Fitting a nanobody to an HSF-type DNA-binding domain

How do you cover exposed hydrophobic side chains when charged groups and backbone hydrogen-bonding partners lie right beside them? That is the problem at this site on an HSF-type DNA-binding domain-containing protein from Brassicaceae. The binder is a 116-residue nanobody. Nothing here comes from a binding experiment; every structure and effect is predicted.

Target sequence: MKLENFPIGLHFFYRGIYRAVDDPSTDSIISWGKNNKSFIIWNAGEFLANILTNCRAMVCDDFKEFYSKLKEYGFVKISGEHRMEFGHKYFVRGRPDLLRKMQAKSHARSRRICFAAKQARERKLANGLDLLRIG

Starting nanobody: QVQLQESGGGLVQAGGSLRLSCAASGNTSSINWMGWYRQAPGKEREFVAGIQGDHINYADSVKGRFTISRDNAKNTVYLQMNSLKPEDTAVYYCAAFVLADYKFYWGQGTQVTVSS

Backbone model:
Amino acid sequence: MKLENFPIGLHFFYRGIYRAVDDPSTDSIISWGKNNKSFIIWNAGEFLANILTNCRAMVCDDFKEFYSKLKEYGFVKISGEHRMEFGHKYFVRGRPDLLRKMQAKSHARSRRICFAAKQARERKLANGLDLLRIG
Amino acid sequence: QVQLQESGGGLVQAGGSLRLSCAASGNTSSINWMGWYRQAPGKEREFVAGIQGDHINYADSVKGRFTISRDNAKNTVYLQMNSLKPEDTAVYYCAAFVLADYKFYWGQGTQVTVSS
């Protein structure tokens, strides 16, 4: 990346992905897609072992967490079934300033997911308590 | 739900060649990436070569000597190992990553021994 300045307050997840994708030294593991608006994970094992260390994600189940976060944050899988390519309208090579727009959108989506999960847990707990009281 | 079976390992003199094969079975249409790792005694497993679609990458230590290739019809990947050195001695493992399962599948490994 020509400029190392990220928007202030940017979540480390977005900054970390952008830095890894934009770093030519990691291109054999993870790099920009052809249109400069997506990234491709070429080597999932080396990505987990060598790129996700800042996320403390070092086991196979951690890729599930990583992919969950990508979807939560609005990334979409691009291209054919075998290609591990992911894109977002604001994830653009040379435009780290756009990451703030992606972060704001993902916070709203994350809140909806957390709210839904919280409500489902509360309904399950209430149903269990009701069953115990009734029975 | 992917099974991997390696073959082609053995004993070879330095400067020699071996070709490893890894046949995939089971839900092979869901495989996103296949590759080779190796582990020498007392050392950590290390990446050797990988393939995703037409994209191929190698560890620096094997570039120019090893070639990974794929036969789509047979669901098989190969590792052609030329100009073998004693430091290439290791158990070689085939690996497949399935995004839908969020995990790696591993073969049982095949021993490669390069005598000086």

Numbering runs sequentially along each chain, without an antibody scheme. At the start, the binder's CDR1 and CDR2 hydrogen-bond to target backbone around Trp42 and His82, while framework residues Tyr37 and Phe47 meet target Glu46. CDR3 covers a patch that includes target Ala44, Phe63, Tyr67 and Phe86. Each round is built on, and compared with, the best design so far, which I call the template.

In round 1, L99Y in CDR3 likely disfavors complex formation, and strongly. The binder's Leu99 rests against target Phe63, Tyr67, Lys77 and Phe86, a largely aromatic setting that suits leucine. The tyrosine variant has no reliable modelled pose, so crowding by the larger ring is only a guess.

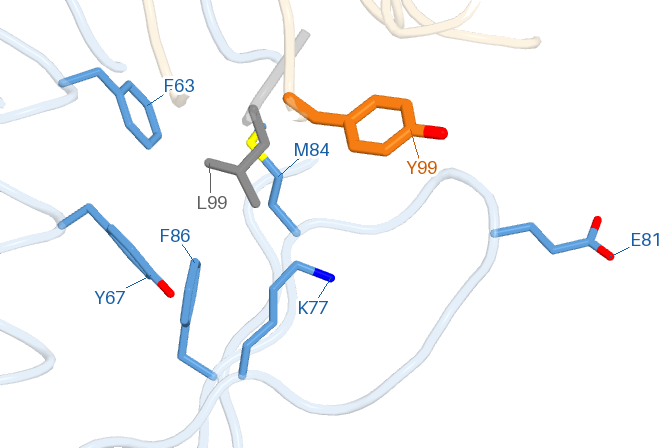
L99Y, with the old side chain in gray, the new one in orange and target residues including Phe63, Tyr67 and Phe86 in blue. These views use one predicted model apiece and draw its polar contacts as dashes; the description keeps to bonds found in a majority of the models.

Round 2 builds I31Q, N32Y and W33F into CDR1, giving a weaker predicted binder than the template. Binder Ile31 (through its backbone) and Asn32 hydrogen-bond to target His82, whereas their replacements only graze it. Phe33 keeps the packing against target Asn43 but lacks tryptophan's hydrogen bond to the Trp42 backbone. The lost bonds plausibly outweigh gains elsewhere, including a bond from binder Tyr37 to Asn43, though this round cannot apportion the blame.

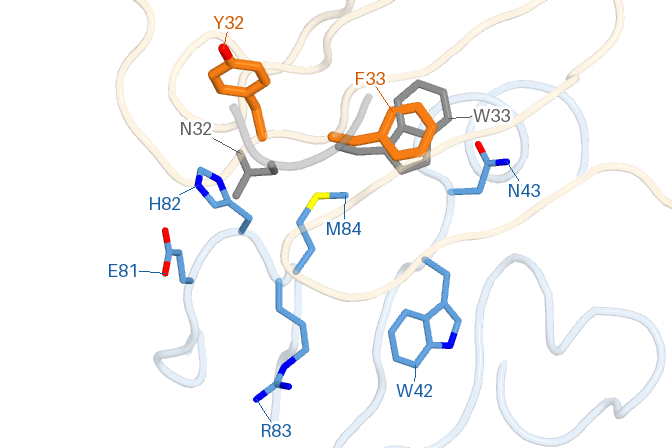
N32Y and W33F beside target Trp42, Asn43, His82 and Met84.

In round 3, L99R is predicted to be a severely affinity-reducing change. No trustworthy pose emerges to compare with leucine's. My inference is that a positive charge is poorly suited to the target's aromatic cluster, particularly next to its Lys77.

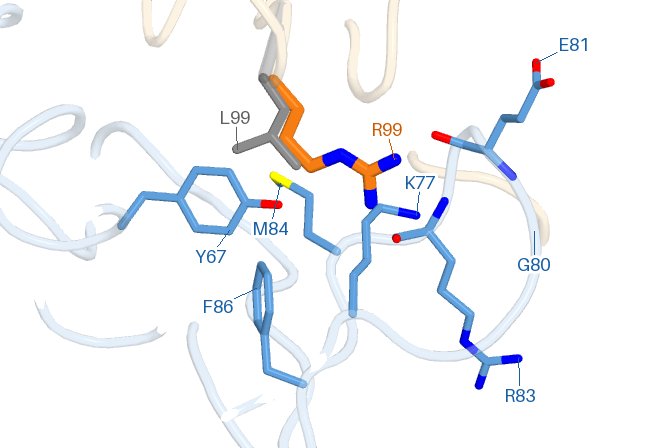
L99R laid onto the template's pose, near target Tyr67, Lys77, Arg83 and Phe86.

In round 4, F104Y in CDR3 badly compromises predicted affinity. Binder Phe104 lies against target Ala44 and Gly45, small residues that let a ring approach the helix backbone. There may be no room for an added hydroxyl, although the variant's placement is too uncertain to confirm that.

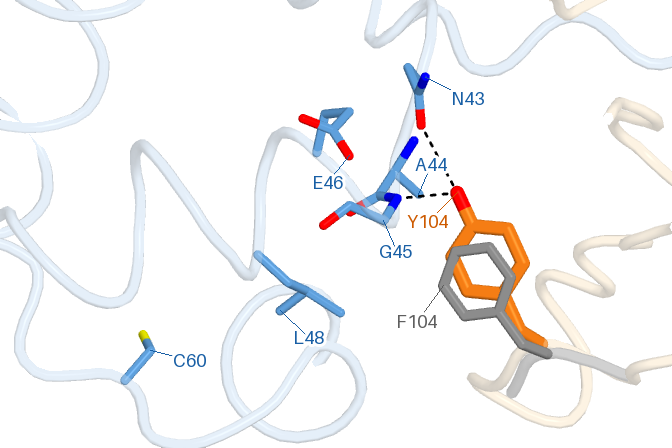
F104Y beside target Ala44, Gly45 and Leu48.

Round 5 takes W33F alone, which likely disfavors complex formation. Packing against target Asn43 survives, but the hydrogen bond to the target's Trp42 backbone goes, as does the one between binder Tyr37 and target Glu46. Phenylalanine has no counterpart to the indole NH, which suggests that an aromatic ring alone is insufficient here. This replacement could account for at least part of round 2.

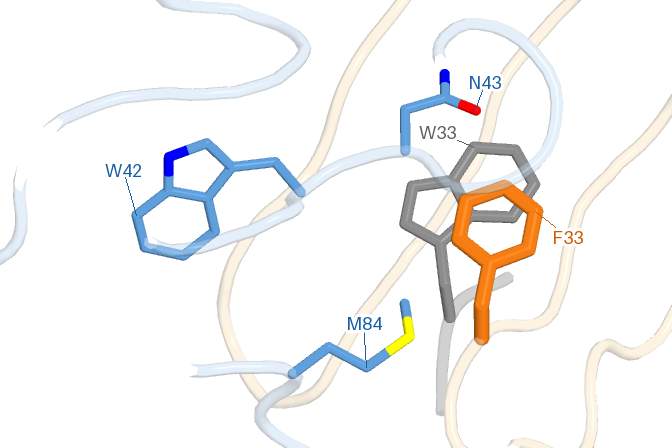
W33F with target Trp42, Asn43 and Met84.

Round 6 puts Y102W into CDR3, and the variant is expected to be a much weaker binder. The template's Tyr102 leans on target Lys64 and Tyr67. The bulkier indole may fit poorly along that helix, but there is no dependable pose from which to tell.

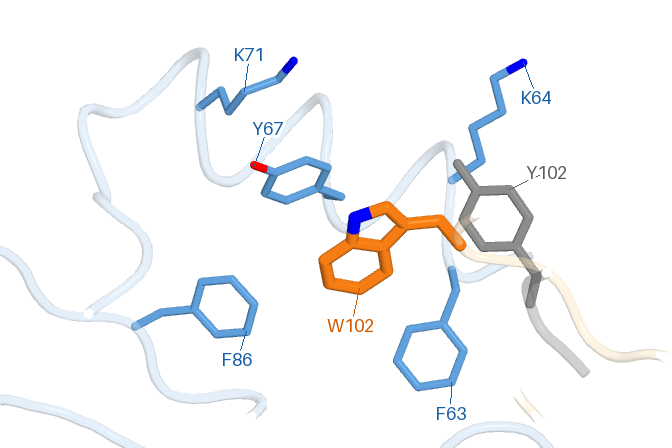
Y102W near target Lys64, Tyr67 and Lys71.

In round 7, F97I in CDR3 is computed to reduce affinity sharply. Binder Phe97 spans target Ala44, Phe63 and Met84. Isoleucine is also hydrophobic, but it is shorter and branches near the backbone, so it probably cannot cover the same surface. Its actual contacts remain unresolved.

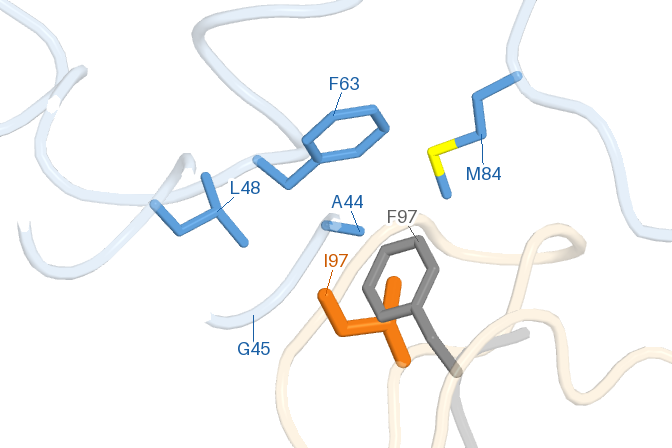
F97I among target Ala44, Phe63 and Met84.

Round 8 combines N57L, F97V and Y102E, which together greatly compromise predicted affinity. In the template, CDR2's Asn57 hydrogen-bonds to the backbone of target Ser28, while Phe97 and Tyr102 supply the packing just described. The variant cannot be placed with confidence. Round 7 makes the loss of Phe97 a reasonable suspect, but none of these replacements is tested alone.

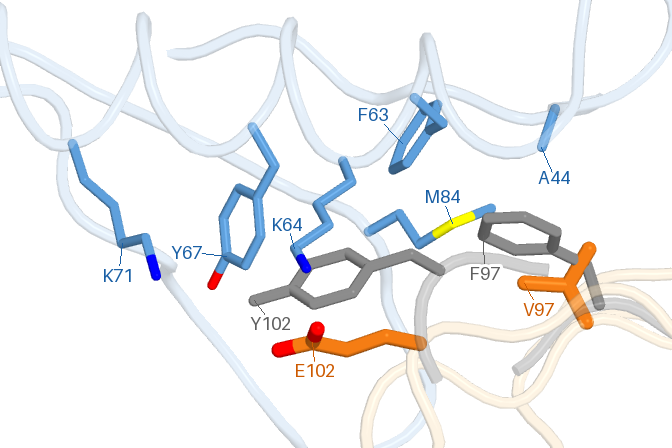
Y102E and F97V laid onto the template's pose, with target Phe63, Tyr67, Lys71 and Met84.

In round 9, M34T in CDR1 likely favors complex formation, and the variant becomes the template. Neither methionine nor threonine makes a lasting contact with the target, but the binder's neighboring Trp33 gains packing against target Gly45. The effect may be indirect, with the smaller side chain changing how the loop sits.

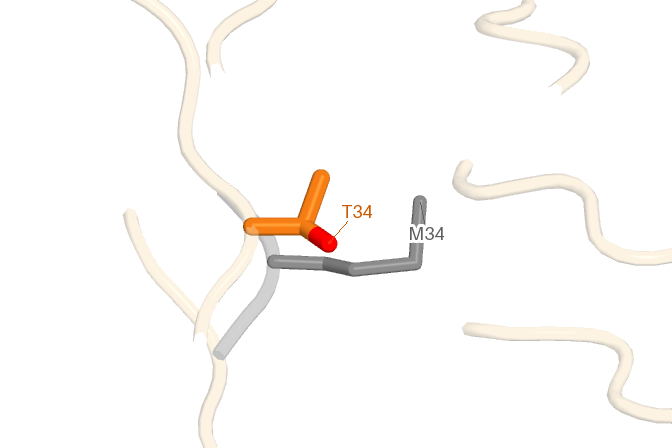
M34T, with no target residue close enough to be drawn.

Round 10 tries L99Y on the Thr34 template, and the variant is the weaker predicted binder. Tyr99 retains the contacts that leucine makes here with target Tyr67, Lys77 and Phe86, and adds a hydrogen bond to Tyr67. Those contacts do not explain the decline. In general, a new hydrogen bond need not repay the cost of stripping water from a hydroxyl.

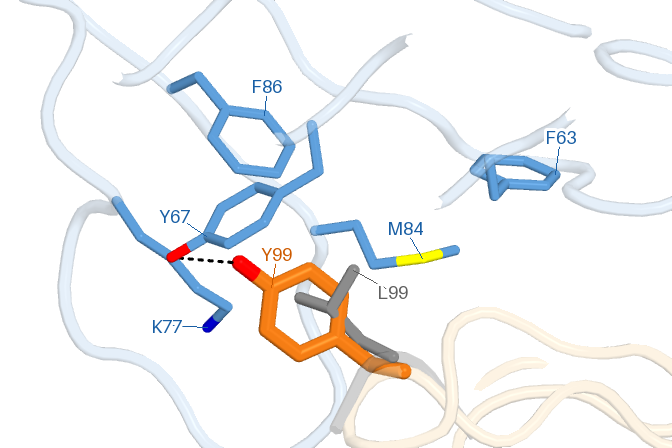
L99Y with target Phe63, Tyr67, Lys77 and Phe86.

Round 11 brings S29G in CDR1 together with Y102E and K103E in CDR3, a combination predicted to enhance affinity. All three enter the template. Glu102 gives up tyrosine's packing against target Lys64, stays against Tyr67 and forms a salt bridge with Lys71. Binder Lys103 has no steady partner, whereas Glu103 lies against target Lys64 and pairs with its charge. The binder's Asp101 also gains a backbone hydrogen bond to Lys64, while Gly29, like the serine before it, only brushes the target loop around His82.

Charge complementarity with this lysine-bearing helix is the natural reading, though the individual contributions are unknown. Notice that Y102E is also part of round 8, so a combination's fate is a poor guide to each of its members.

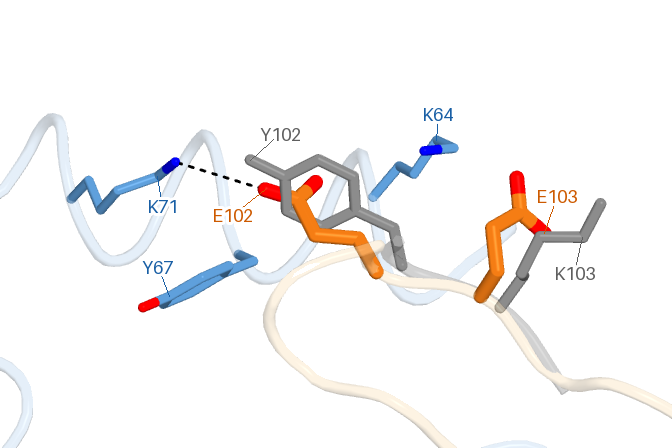
Y102E and K103E beside target Lys64, Tyr67 and Lys71.

In round 12, F104L boosts predicted affinity and is carried forward. By now binder Phe104 touches target Ala44, Gly45 and Leu48, and leucine keeps only the Leu48 contact. However, binder Phe97 now reaches Leu48 too, and Glu102 reaches target Phe63. A smaller hydrophobic side chain may let its neighbors settle closer, which would also fit the poor showing of tyrosine in round 4.

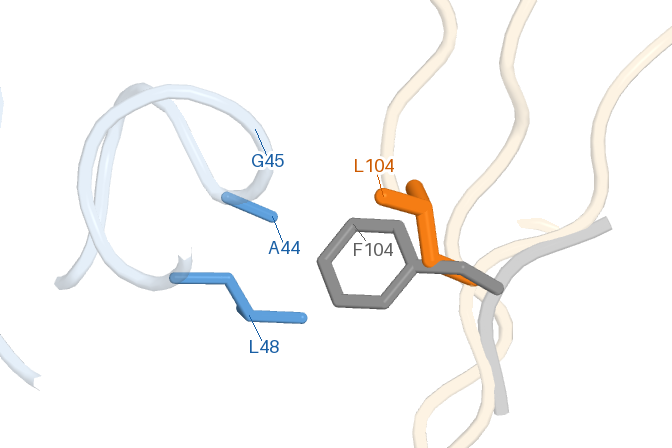
F104L with target Ala44, Gly45 and Leu48.

In round 13, A100K in CDR3 likely leaves complex formation about the same, so the template keeps alanine. Neither side chain engages the target consistently, which probably explains why the added length and charge matter so little.

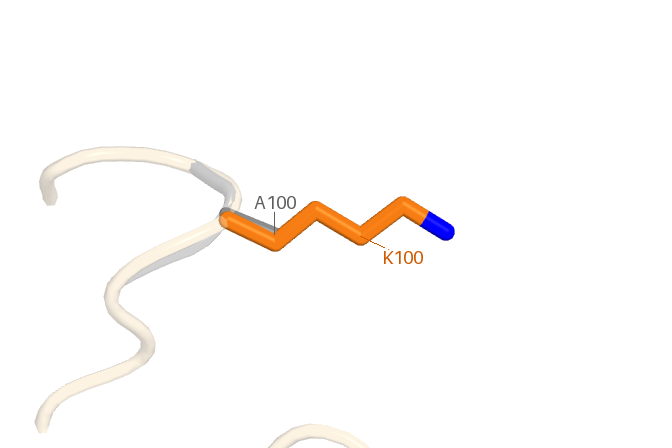
A100K, with no target residue near enough to appear.

Round 14 builds H55Y into CDR2, giving a binder predicted to be neither appreciably stronger nor weaker. Both rings rest on target Trp42, and tyrosine adds a hydrogen bond to the backbone of target Ser28. That bond may simply replace one to water. The template retains His55.

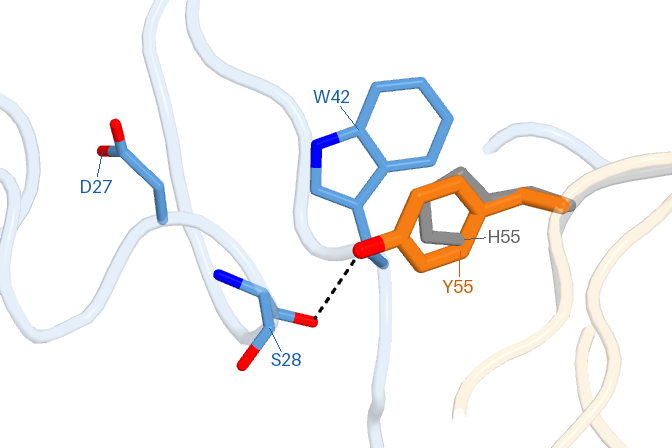
H55Y near target Asp27, Ser28 and Trp42.

In round 15, L99W is modelled as an affinity-reducing change and is dropped. Tryptophan touches the same target residues as leucine: Phe63, Tyr67, Lys77 and Phe86. Elsewhere, binder Gln52 loses its packing against target Arg83 and its bond to the Met84 backbone. Binder Asp101 also loses its bond to target Lys64, although Glu102 gains contact there. Making room for the large ring seems to disturb other parts of the interface.

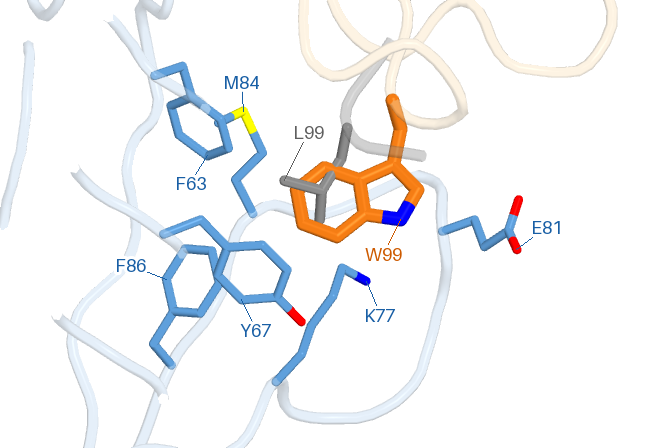
L99W among target Phe63, Tyr67, Lys77 and Phe86.

The best design overall is the one from round 12. It carries S29G, M34T, Y102E, K103E and F104L, has a confidently modelled interface, and is predicted to bind far better than the starting nanobody.

Final sequence: QVQLQESGGGLVQAGGSLRLSCAASGNTGSINWTGWYRQAPGKEREFVAGIQGDHINYADSVKGRFTISRDNAKNTVYLQMNSLKPEDTAVYYCAAFVLADEELYWGQGTQVTVSS

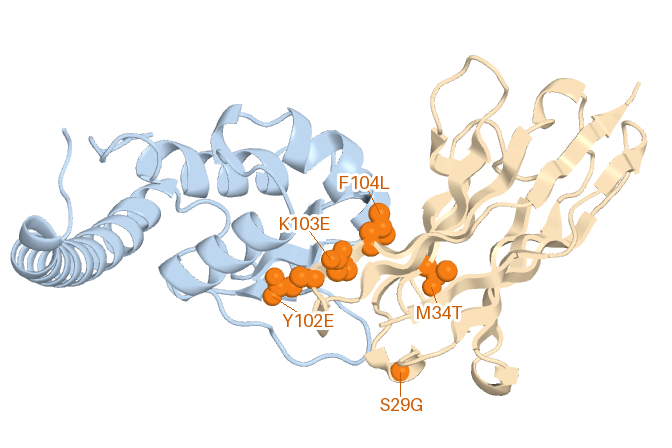
The whole final complex, with the target in pale blue, the binder in pale orange and side chains that differ from the start as orange spheres.

So what does this target want? The predictions favor a closely sized hydrophobic center in the binder's CDR3. That means phenylalanine at 97 across target Ala44, Leu48, Phe63 and Met84, leucine at 99 in the aromatic cluster, and leucine at 104 against target Leu48. Beside that center they favor glutamates at 102 and 103, facing target Lys71 and Lys64, with the caveat that these arrive together with Gly29.

In the binder's CDR1, the predictions prefer tryptophan at 33 and threonine at 34. In the final model, Trp33 lies across target Asn43, Ala44 and Gly45 without its original hydrogen bond, so its broad surface may matter as much as its NH. Binder Ile31, Asn32 and Gln52 maintain hydrogen bonds involving backbone, and framework Tyr37 and Phe47 cover target Glu46, though none of these is tested individually. Binder positions 55 and 100 each tolerate the one replacement tried.

The predictions argue against large aromatics or arginine at binder position 99, shorter branched residues at 97, tryptophan at 102, tyrosine at 104 and phenylalanine at 33. At this site they tend to reward matching size and charge more than adding bulk or one more hydrogen bond.